# Shaping a nanobody against RNA polymerase subunit sigma-24

The starting design is a 119-residue nanobody that lays all three of its binding loops, the CDRs, against a largely helical surface of bacterial RNA polymerase subunit sigma-24. All structures here are models, and the effects on binding estimated from them have not been tested by experiment.

Target sequence: MRQRTGCEHRRGGNGQPSPGRFNTTRWSVVLSCADSGIESAAAHDALSELCKTYWRPIFAYICRRGHSIQDAEDLTQDFFASLLQGPLLQRADPERGRFRSLLLKALQDFLGHTSEKRDAHKRGGGVKFVSWDDWMAEAPSQLSISPQALSSWSPEQLFDLRWAATVVEQALRHLREECASKRRLRLFETLSLYLATDRADVSYHNLATTLGIAESAVKKQLHNLRRRYRWLICEEVAQTLENPSDVESEIRYLCATLAAGAEAA

Starting nanobody: EVQLVESGGGVVQPGGSLRLSCAASGFSFRFEEMYWYRQAAGIERELIASILPIGLATYVDSVKGRFTISRDNSENTMYLQMNSLRAEDTGLYYCATSLVNNLVLRTVWGQGTLVTVSS

Predicted complex (target, then binder):
Amino acid sequence: MRQRTGCEHRRGGNGQPSPGRFNTTRWSVVLSCADSGIESAAAHDALSELCKTYWRPIFAYICRRGHSIQDAEDLTQDFFASLLQGPLLQRADPERGRFRSLLLKALQDFLGHTSEKRDAHKRGGGVKFVSWDDWMAEAPSQLSISPQALSSWSPEQLFDLRWAATVVEQALRHLREECASKRRLRLFETLSLYLATDRADVSYHNLATTLGIAESAVKKQLHNLRRRYRWLICEEVAQTLENPSDVESEIRYLCATLAAGAEAA
Amino acid sequence: EVQLVESGGGVVQPGGSLRLSCAASGFSFRFEEMYWYRQAAGIERELIASILPIGLATYVDSVKGRFTISRDNSENTMYLQMNSLRAEDTGLYYCATSLVNNLVLRTVWGQGTLVTVSS
């Protein structure tokens, strides 16, 4: 991927930094809960959003470790239940700076303990191995993993690939919600198919006819949606980092991971 | 073909209960967040509840404590249990999901099921 996705403008619409945005992230909320141990509505919301980001990466990791689809679903649910009870995050290493690194370590520890318990309960049964190919046949068609990544990447690399895909998917969902709240859902649904499309491949005439607006208005609206989408990707990444200065490098990693591991469209 | 089919709508008195179902096909239901929306006459659809693949549910304030969203991944079915119904709950109820193919979002809607709360 030769794309450079900078997050140079994370401010509100007037070019000034939004008050409190740098100090109130999902990462900072998780750290505050780990220090205090208190449950709050803000902590529940932050954890819910982080679950949306990490459900598929965790599931993919568990499947790559050789668990069946059914077992991986159960283990994923058990892991998130363990996180919501609080004690896993109290041993967080704040110098890691990335929530996904914290989660991976917690997941590895969880699977070590849970595997011992499950093996003890499964008297006489061997571990059921599920190939990654079987998982891909059952998985959503949202992101196709290249055959090279499927055959050679580690569980940690596939976690990162699913994380990268989920970040861009969540940003797209947030963009949809913004358009819906402004009574522009039809505009979003019509133009969203072209957010990643080359300008040469867009029939502005056909889109203008469909939307009942001028071609110049279609070009402006698509440009605005693309800018907003890129900004939302940066915001989604920033929510999982301790240090906002790491956002640009994390976006670069996200793009490289997608380019290396996803099937080209 | 991706398809969502709602059922269970009907006419009830205020304070009554209904249970809506959403049967899903044509996609991997167990990996997708599912939504219930409602639409009153002359108003745009509003999100009222959502549920993650792992069962974690979120509700808007107007339905908290009265509505319960649930899912059965083995049956590819989502439910909405509606208790203590009020006149303002009247409307078309839609199930929905957001599918992403090749990093392009597509929202899939059911046809809707009508709920009427009248004295």

Numbering is sequential along each chain and follows no antibody scheme. In CDR1, R30, E32 and E33 form salt bridges with target E73, R56 and K52, respectively. CDR2 rests around target W55, while CDR3 lies along the target helix bearing E169, L172, R173 and R176.

Each candidate makes replacements in the parent sequence, meaning the best nanobody so far, and is compared with it.

## Contacts across the three loops

Q: Binder E32 pairs with target R56 and hydrogen-bonds to target Q142, while binder T107 hydrogen-bonds to target R176. Does E32S with T107V help, hurt or make no difference?

A: It hurts predicted binding. No reliable placement emerges, so the new contacts are unknown. Losing glutamate's charge, threonine's hydroxyl or both is a plausible cause.

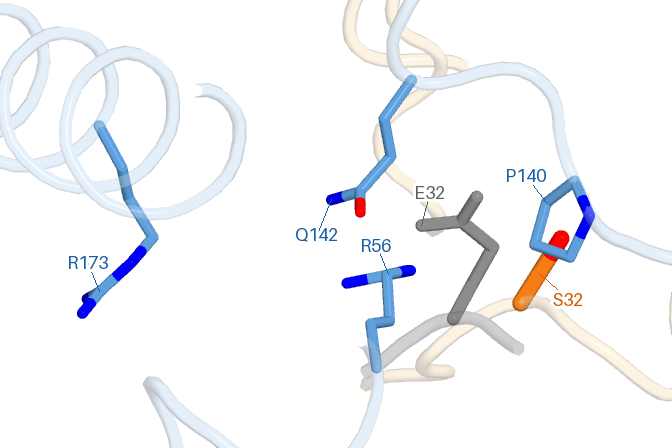
E32S near target R56, P140, Q142 and R173, with the old side chain gray, the new one orange and target residues blue. Only one of the repeated predictions is pictured each time, with dashes for its possible hydrogen bonds; the text follows the consensus of the predictions, so the two can differ.

Q: Binder I54 touches target W55, Q77 and F80, and binder V100 touches target Q142 and E169. Does I54Y with V100Q make the association less stable?

A: Yes, it is predicted to be far less stable, and the binder's position is uncertain. Tyrosine may crowd its site, or glutamine may be too polar for its own.

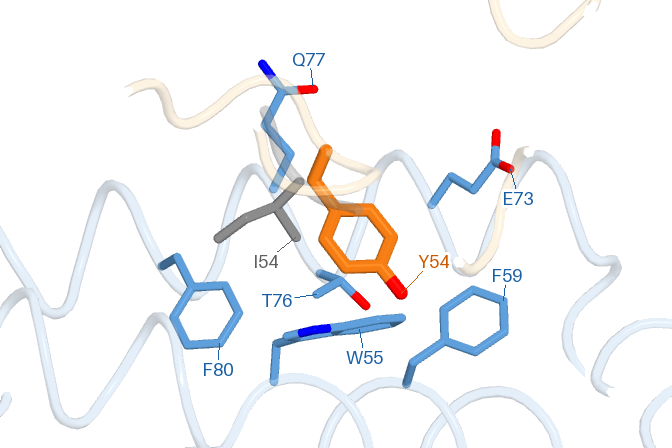
I54Y among target W55, F59, E73, T76, Q77 and F80.

Q: Binder L52 leans on target K52, and binder V100 on target Q142 and E169. Is the version with L52G and V100F a better binder than the parent sequence?

A: Yes, it is predicted to bind better, and both replacements carry forward. G52 has no lasting target contact, while F100 lies against target E169 and L172. Binder Y35 gains a hydrogen bond to target R173. The larger ring plausibly covers more of the helix, though its effect cannot be separated from the glycine's.

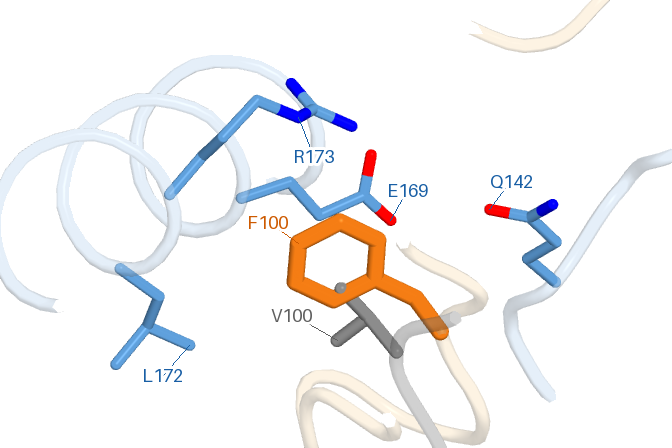
V100F beside target Q142, E169, L172 and R173.

Q: Binder L56 only grazes target K52, and binder S98 hydrogen-bonds to target R176. Does L56H with S98D weaken or strengthen the grip?

A: It strengthens the modelled grip, and both replacements enter the parent sequence. The binder shifts, with H56 hydrogen-bonding to target D45 and D98 forming salt bridges with target R173 and R176. A carboxylate should suit these neighboring arginines, although either replacement could supply the gain.

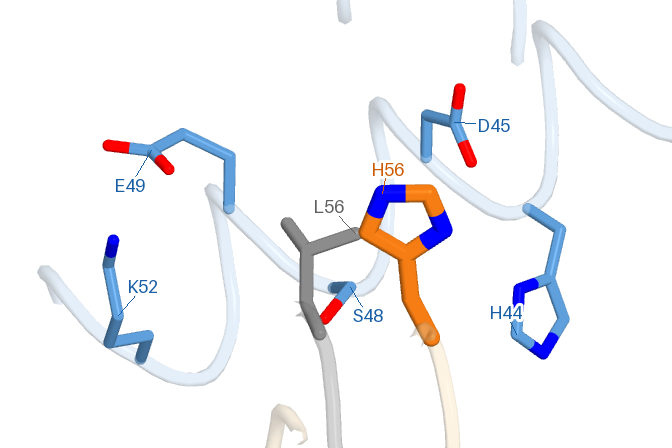
L56H with target H44, D45, S48, E49 and K52.

Q: Binder N102 hydrogen-bonds to the target backbone at Q142 and S144, and binder L103 nestles among target L143, A165 and V168. Is N102G with L103Q better, worse or a tie?

A: Worse, by prediction. The binder sits differently, and both new residues only skim the target. Glycine may loosen the loop, and glutamine probably suits the nonpolar patch less well than leucine.

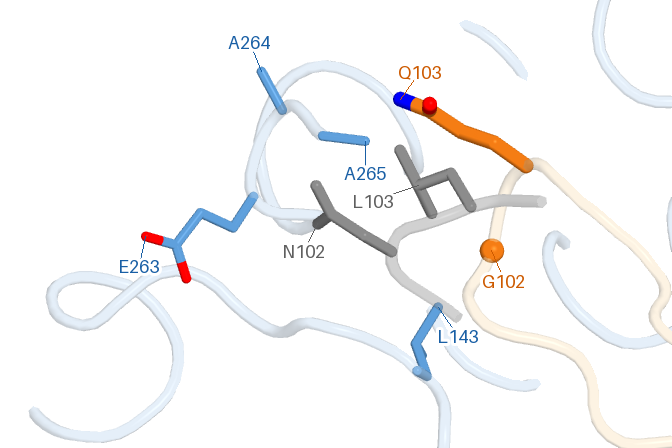
L103Q and N102G near target L143, E263, A264 and A265, with the old binder overlaid on the new pose.

## CDR2 and the target helix around S48

Q: Binder I54 now contacts target H44, L47 and S48, while binder H56 hydrogen-bonds to target D45. How does I54L with H56I rate: helpful, harmful or neutral?

A: Neutral, with about the same predicted binding, so the parent sequence stays. L54 touches target S48, and I56 has only glancing contacts. A tie could mean two harmless changes or two that cancel.

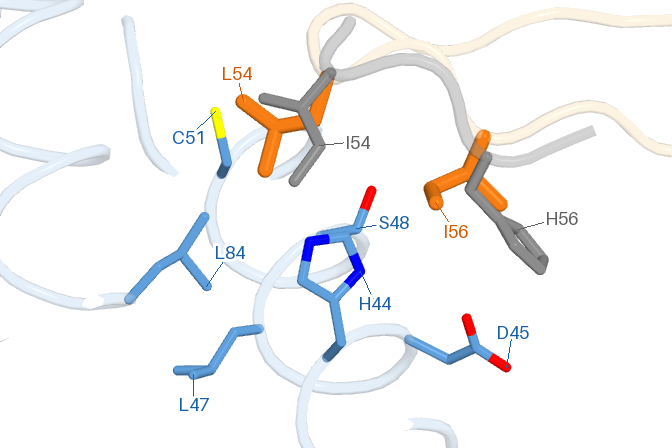
I54L and H56I among target H44, D45, L47, S48, C51 and L84.

Q: H56I alone replaces the histidine bonded to target D45 and leaves binder I54 intact. Does it make the association less stable?

A: No, the computed association becomes more stable, and H56I carries forward. The binder shifts so that I56 fits against target S48, C51, K52 and L84, while binder F31 gains contacts with target R56, F59 and P140. Burying a nonpolar side chain probably outweighs the lost hydrogen bond. The comparison also suggests that I54L cancels this benefit in the previous candidate.

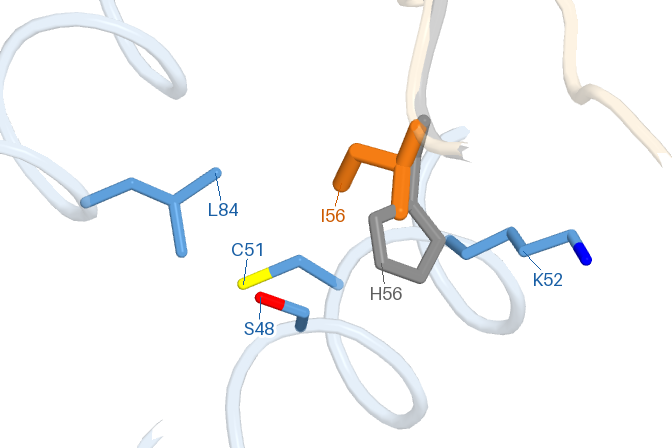
H56I beside target S48, C51, K52 and L84, with the old binder overlaid on the new pose.

## Around target W55, the Q142 loop and the arginine pair

Q: Binder F31 contacts target W55, F59, E73 and P140, and binder D98 pairs with target R173 and R176. Is the version with F31V and D98Y a better binder than the parent sequence?

A: No, it is predicted to be a far poorer binder. V31 keeps only target W55 and a backbone hydrogen bond to target R56. Y98 touches both arginines but cannot form salt bridges. Reduced aromatic coverage and lost charge pairing may both contribute.

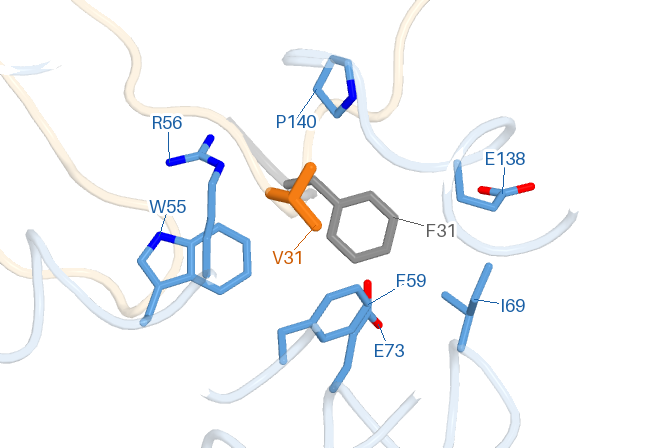
F31V among target W55, R56, F59, E73 and P140.

Q: Binder I54 now rests against the rings of target W55 and F80. Would you expect I54N to weaken or strengthen the grip?

A: It weakens the predicted grip. N54 leaves the rings, hydrogen-bonding to target E49 and touching target K52. The polar bond apparently fails to repay the lost hydrophobic contact.

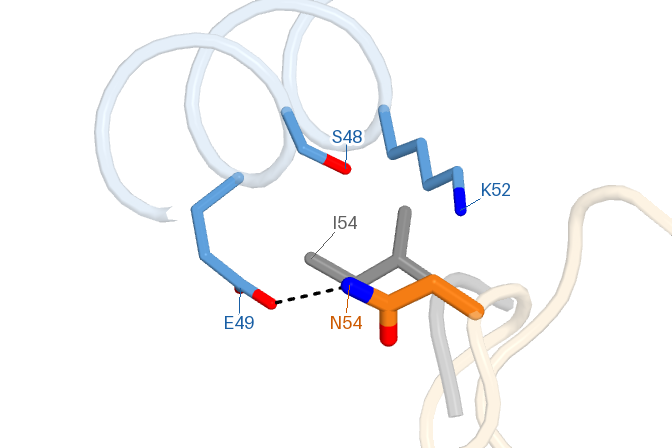
I54N near target S48, E49 and K52, with the old binder overlaid on the new pose.

Q: Binder E32 engages target R56 and Q142, and binder N102 hydrogen-bonds to target Q142 and S144. Which tag fits E32D with N102G: better, worse or tie?

A: Worse, by a large predicted margin. D32 hydrogen-bonds to target S141 and Q142 but loses the salt bridge, perhaps because aspartate is too short. G102 merely brushes the target loop. The binder shifts, and its E33 also parts from target K52. Neither replacement can be blamed alone.

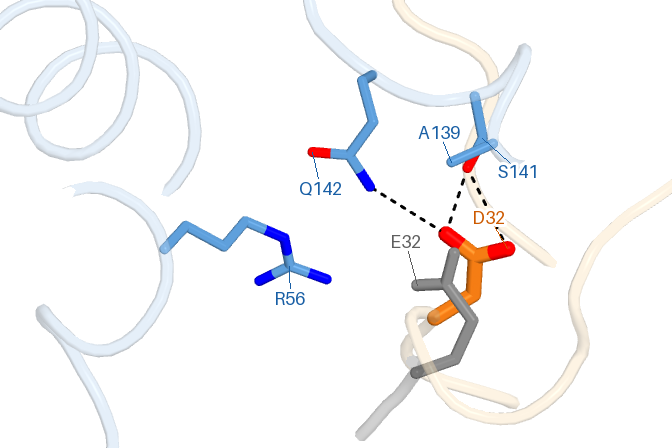
E32D with target R56, A139, S141 and Q142.

Q: Binder S28 makes only faint contact with target A139. Does S28T help, hurt or leave binding unchanged?

A: Predicted binding is essentially unchanged, and the parent sequence keeps serine. T28 grazes target A137 and E138, so the added methyl group probably finds little to do at this edge.

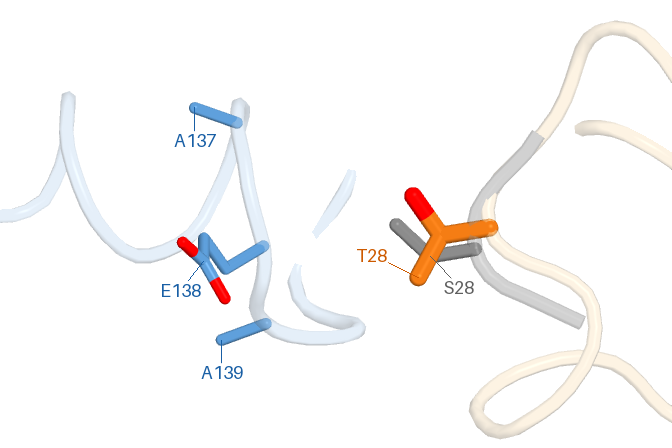
S28T beside target A137, E138 and A139.

Q: Binder F31 sits among target W55, F59, E73 and P140, and binder L103 among target L143, A165 and V168. Does F31Y with L103P destabilize the association?

A: Yes, the modelled association is much less stable. In a shifted pose, Y31 hydrogen-bonds to target E73 but loses the ring's close fit, and P103 moves to target L193 and A196. The hydroxyl may displace the ring, and proline may distort CDR3.

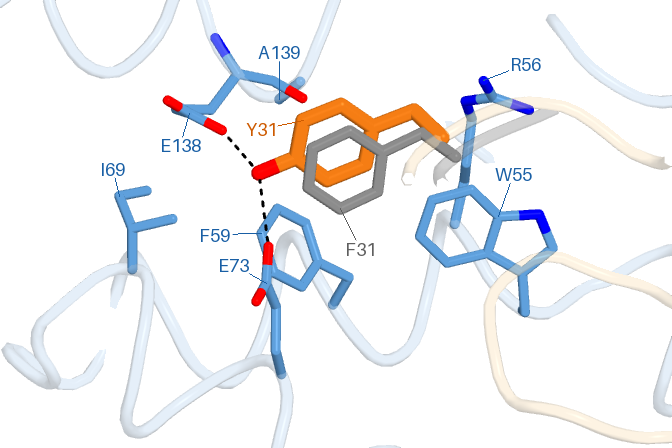
F31Y among target W55, R56, F59, I69 and E73.

## The surroundings of target K52

Q: Binder T58 hydrogen-bonds to target E49 and K52. Is the T58N version a better binder than the parent sequence?

A: No, it is expected to bind more poorly. N58 bonds to the same partners, so those contacts do not explain the result. Binder I56 loses touch with target S48 and C51, suggesting an indirect cost.

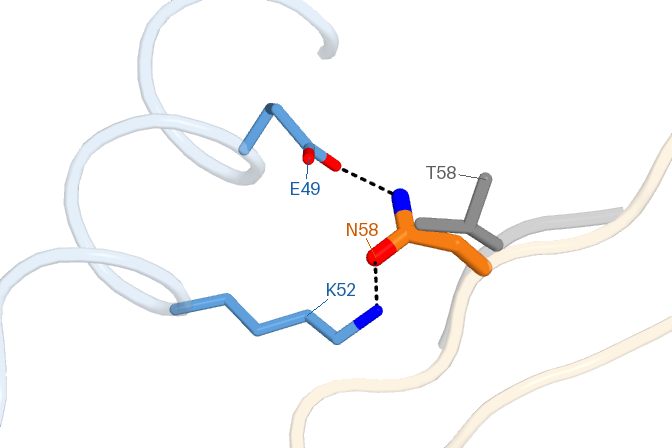
T58N beside target E49 and K52.

Q: Binder E33 forms a salt bridge with target K52, and binder I56 contacts target S48, C51, K52 and L84. Does E33D with I56K loosen or tighten the grip?

A: It loosens the computed grip. The binder shifts, and neither new residue holds a consistent target contact. Aspartate may fall short of target K52, while the new lysine may be repelled by it.

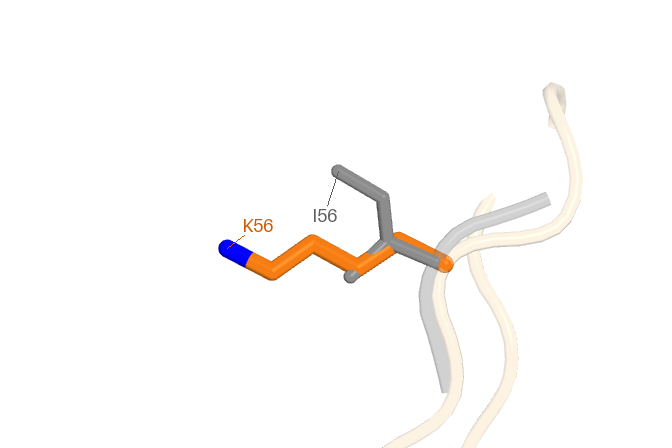
I56K with the old binder overlaid on the new pose and no target residue near enough to draw.

## The target's L172 helix and W55 patch

Q: Binder F100 covers target E169, L172 and R173, and binder L105 meets target R176 and F188. Would you tag F100I with L105I as better, worse or a tie?

A: Far worse in the prediction. I100 loses target L172, while I105 gains target L172 and R173 but loses F188. Some CDR1 contacts also disappear. Both replacements remain hydrophobic, so size and shape probably matter.

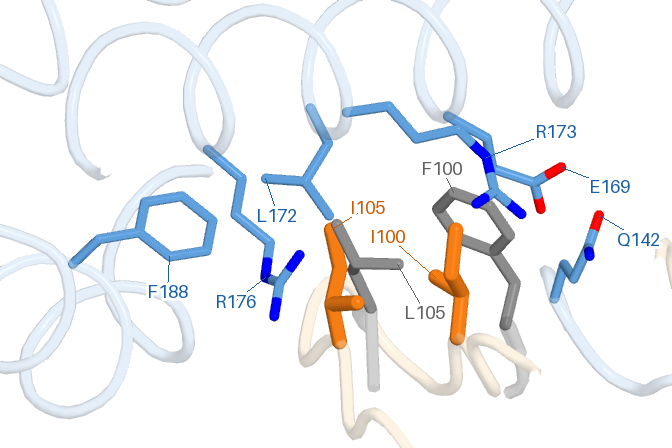
F100I and L105I among target E169, L172, R173, R176 and F188.

Q: Binder I54 touches target W55 and F80, and binder T58 bonds to target E49 and K52. Is I54L with T58N helpful, harmful or neutral?

A: Harmful to predicted binding. L54 keeps both rings and adds target T76, but N58 bonds only to target K52, and binder I56 loses target C51 and L84. T58N is unfavorable alone, so it could account for the decline.

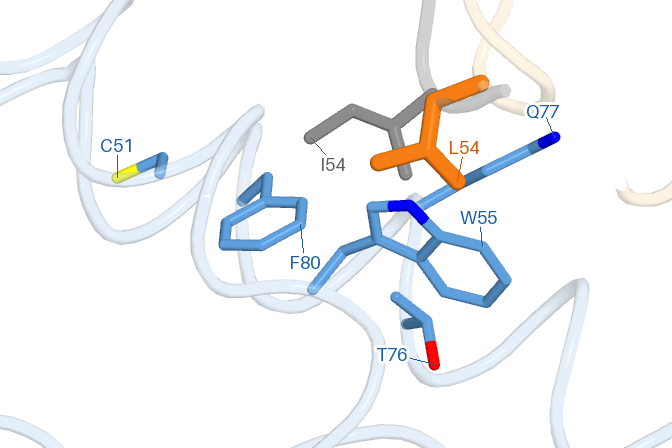
I54L among target C51, W55, T76, Q77 and F80.

Q: Binder I51 scarcely reaches target K52, while binder F100 lies across target E169, L172 and R173. Does I51P with F100S make the association less stable?

A: Yes, predicted stability falls sharply. P51 has no persistent target contact, and S100 retains only target E169, now with a hydrogen bond. Binder E33 loses its salt bridge. Serine probably leaves the helix poorly covered, and proline may disturb the strand leading into CDR2.

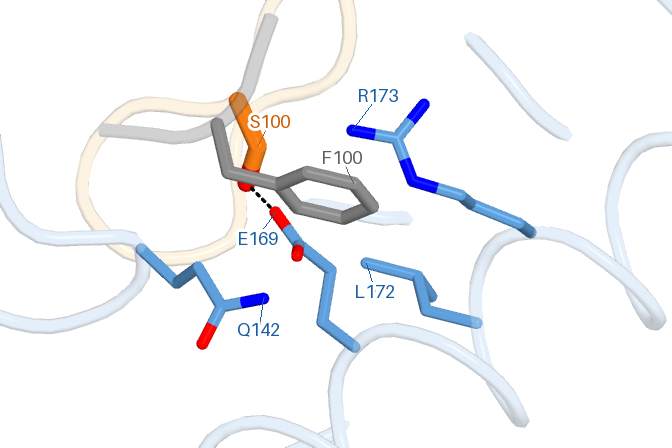
F100S beside target Q142, E169, L172 and R173.

## The whole interface

The best design overall carries L52G, L56I (by way of histidine), S98D and V100F. It is predicted to bind far better than the starting nanobody, and its interface is modelled with confidence.

Final nanobody: EVQLVESGGGVVQPGGSLRLSCAASGFSFRFEEMYWYRQAAGIERELIASIGPIGIATYVDSVKGRFTISRDNSENTMYLQMNSLRAEDTGLYYCATDLFNNLVLRTVWGQGTLVTVSS

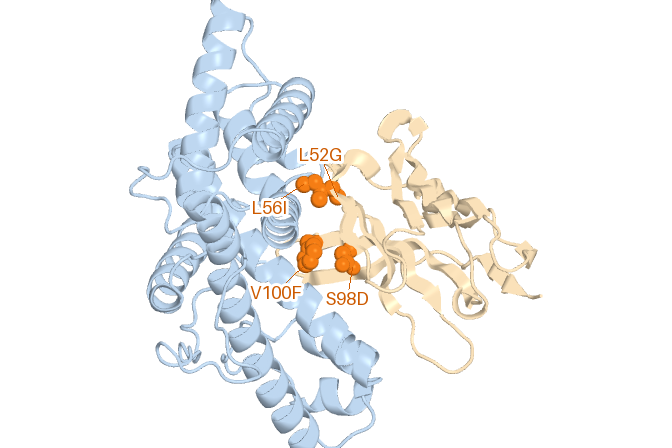
The final complex, with the target pale blue, the binder pale orange and side chains that differ from the start as orange spheres.

The predictions favor well-fitted nonpolar side chains in all three loops. These are phenylalanine at binder position 31 against target W55 and F59, isoleucine at 54 against target W55 and F80, and isoleucine at 56 against target C51 and L84. In CDR3, they favor phenylalanine at 100 over target L172, with leucines at 103 and 105 reaching target V168 and F188.

Among polar contacts, they favor glutamates at binder positions 32 and 33 for target R56 and K52, and aspartate at 98 for target R173 and R176. Binder T58 and N102 supply hydrogen bonds. Single replacements support the choices at 54, 56 and 58, while the others rest on paired changes and are less certain.

The models argue against shortening the glutamates, shrinking the aromatic rings, placing polar or charged groups on the nonpolar patches, and introducing proline at binder positions 51 or 103. A peripheral position such as 28 tolerates a small change, but within the interface even exchanging leucine and isoleucine may cost predicted affinity.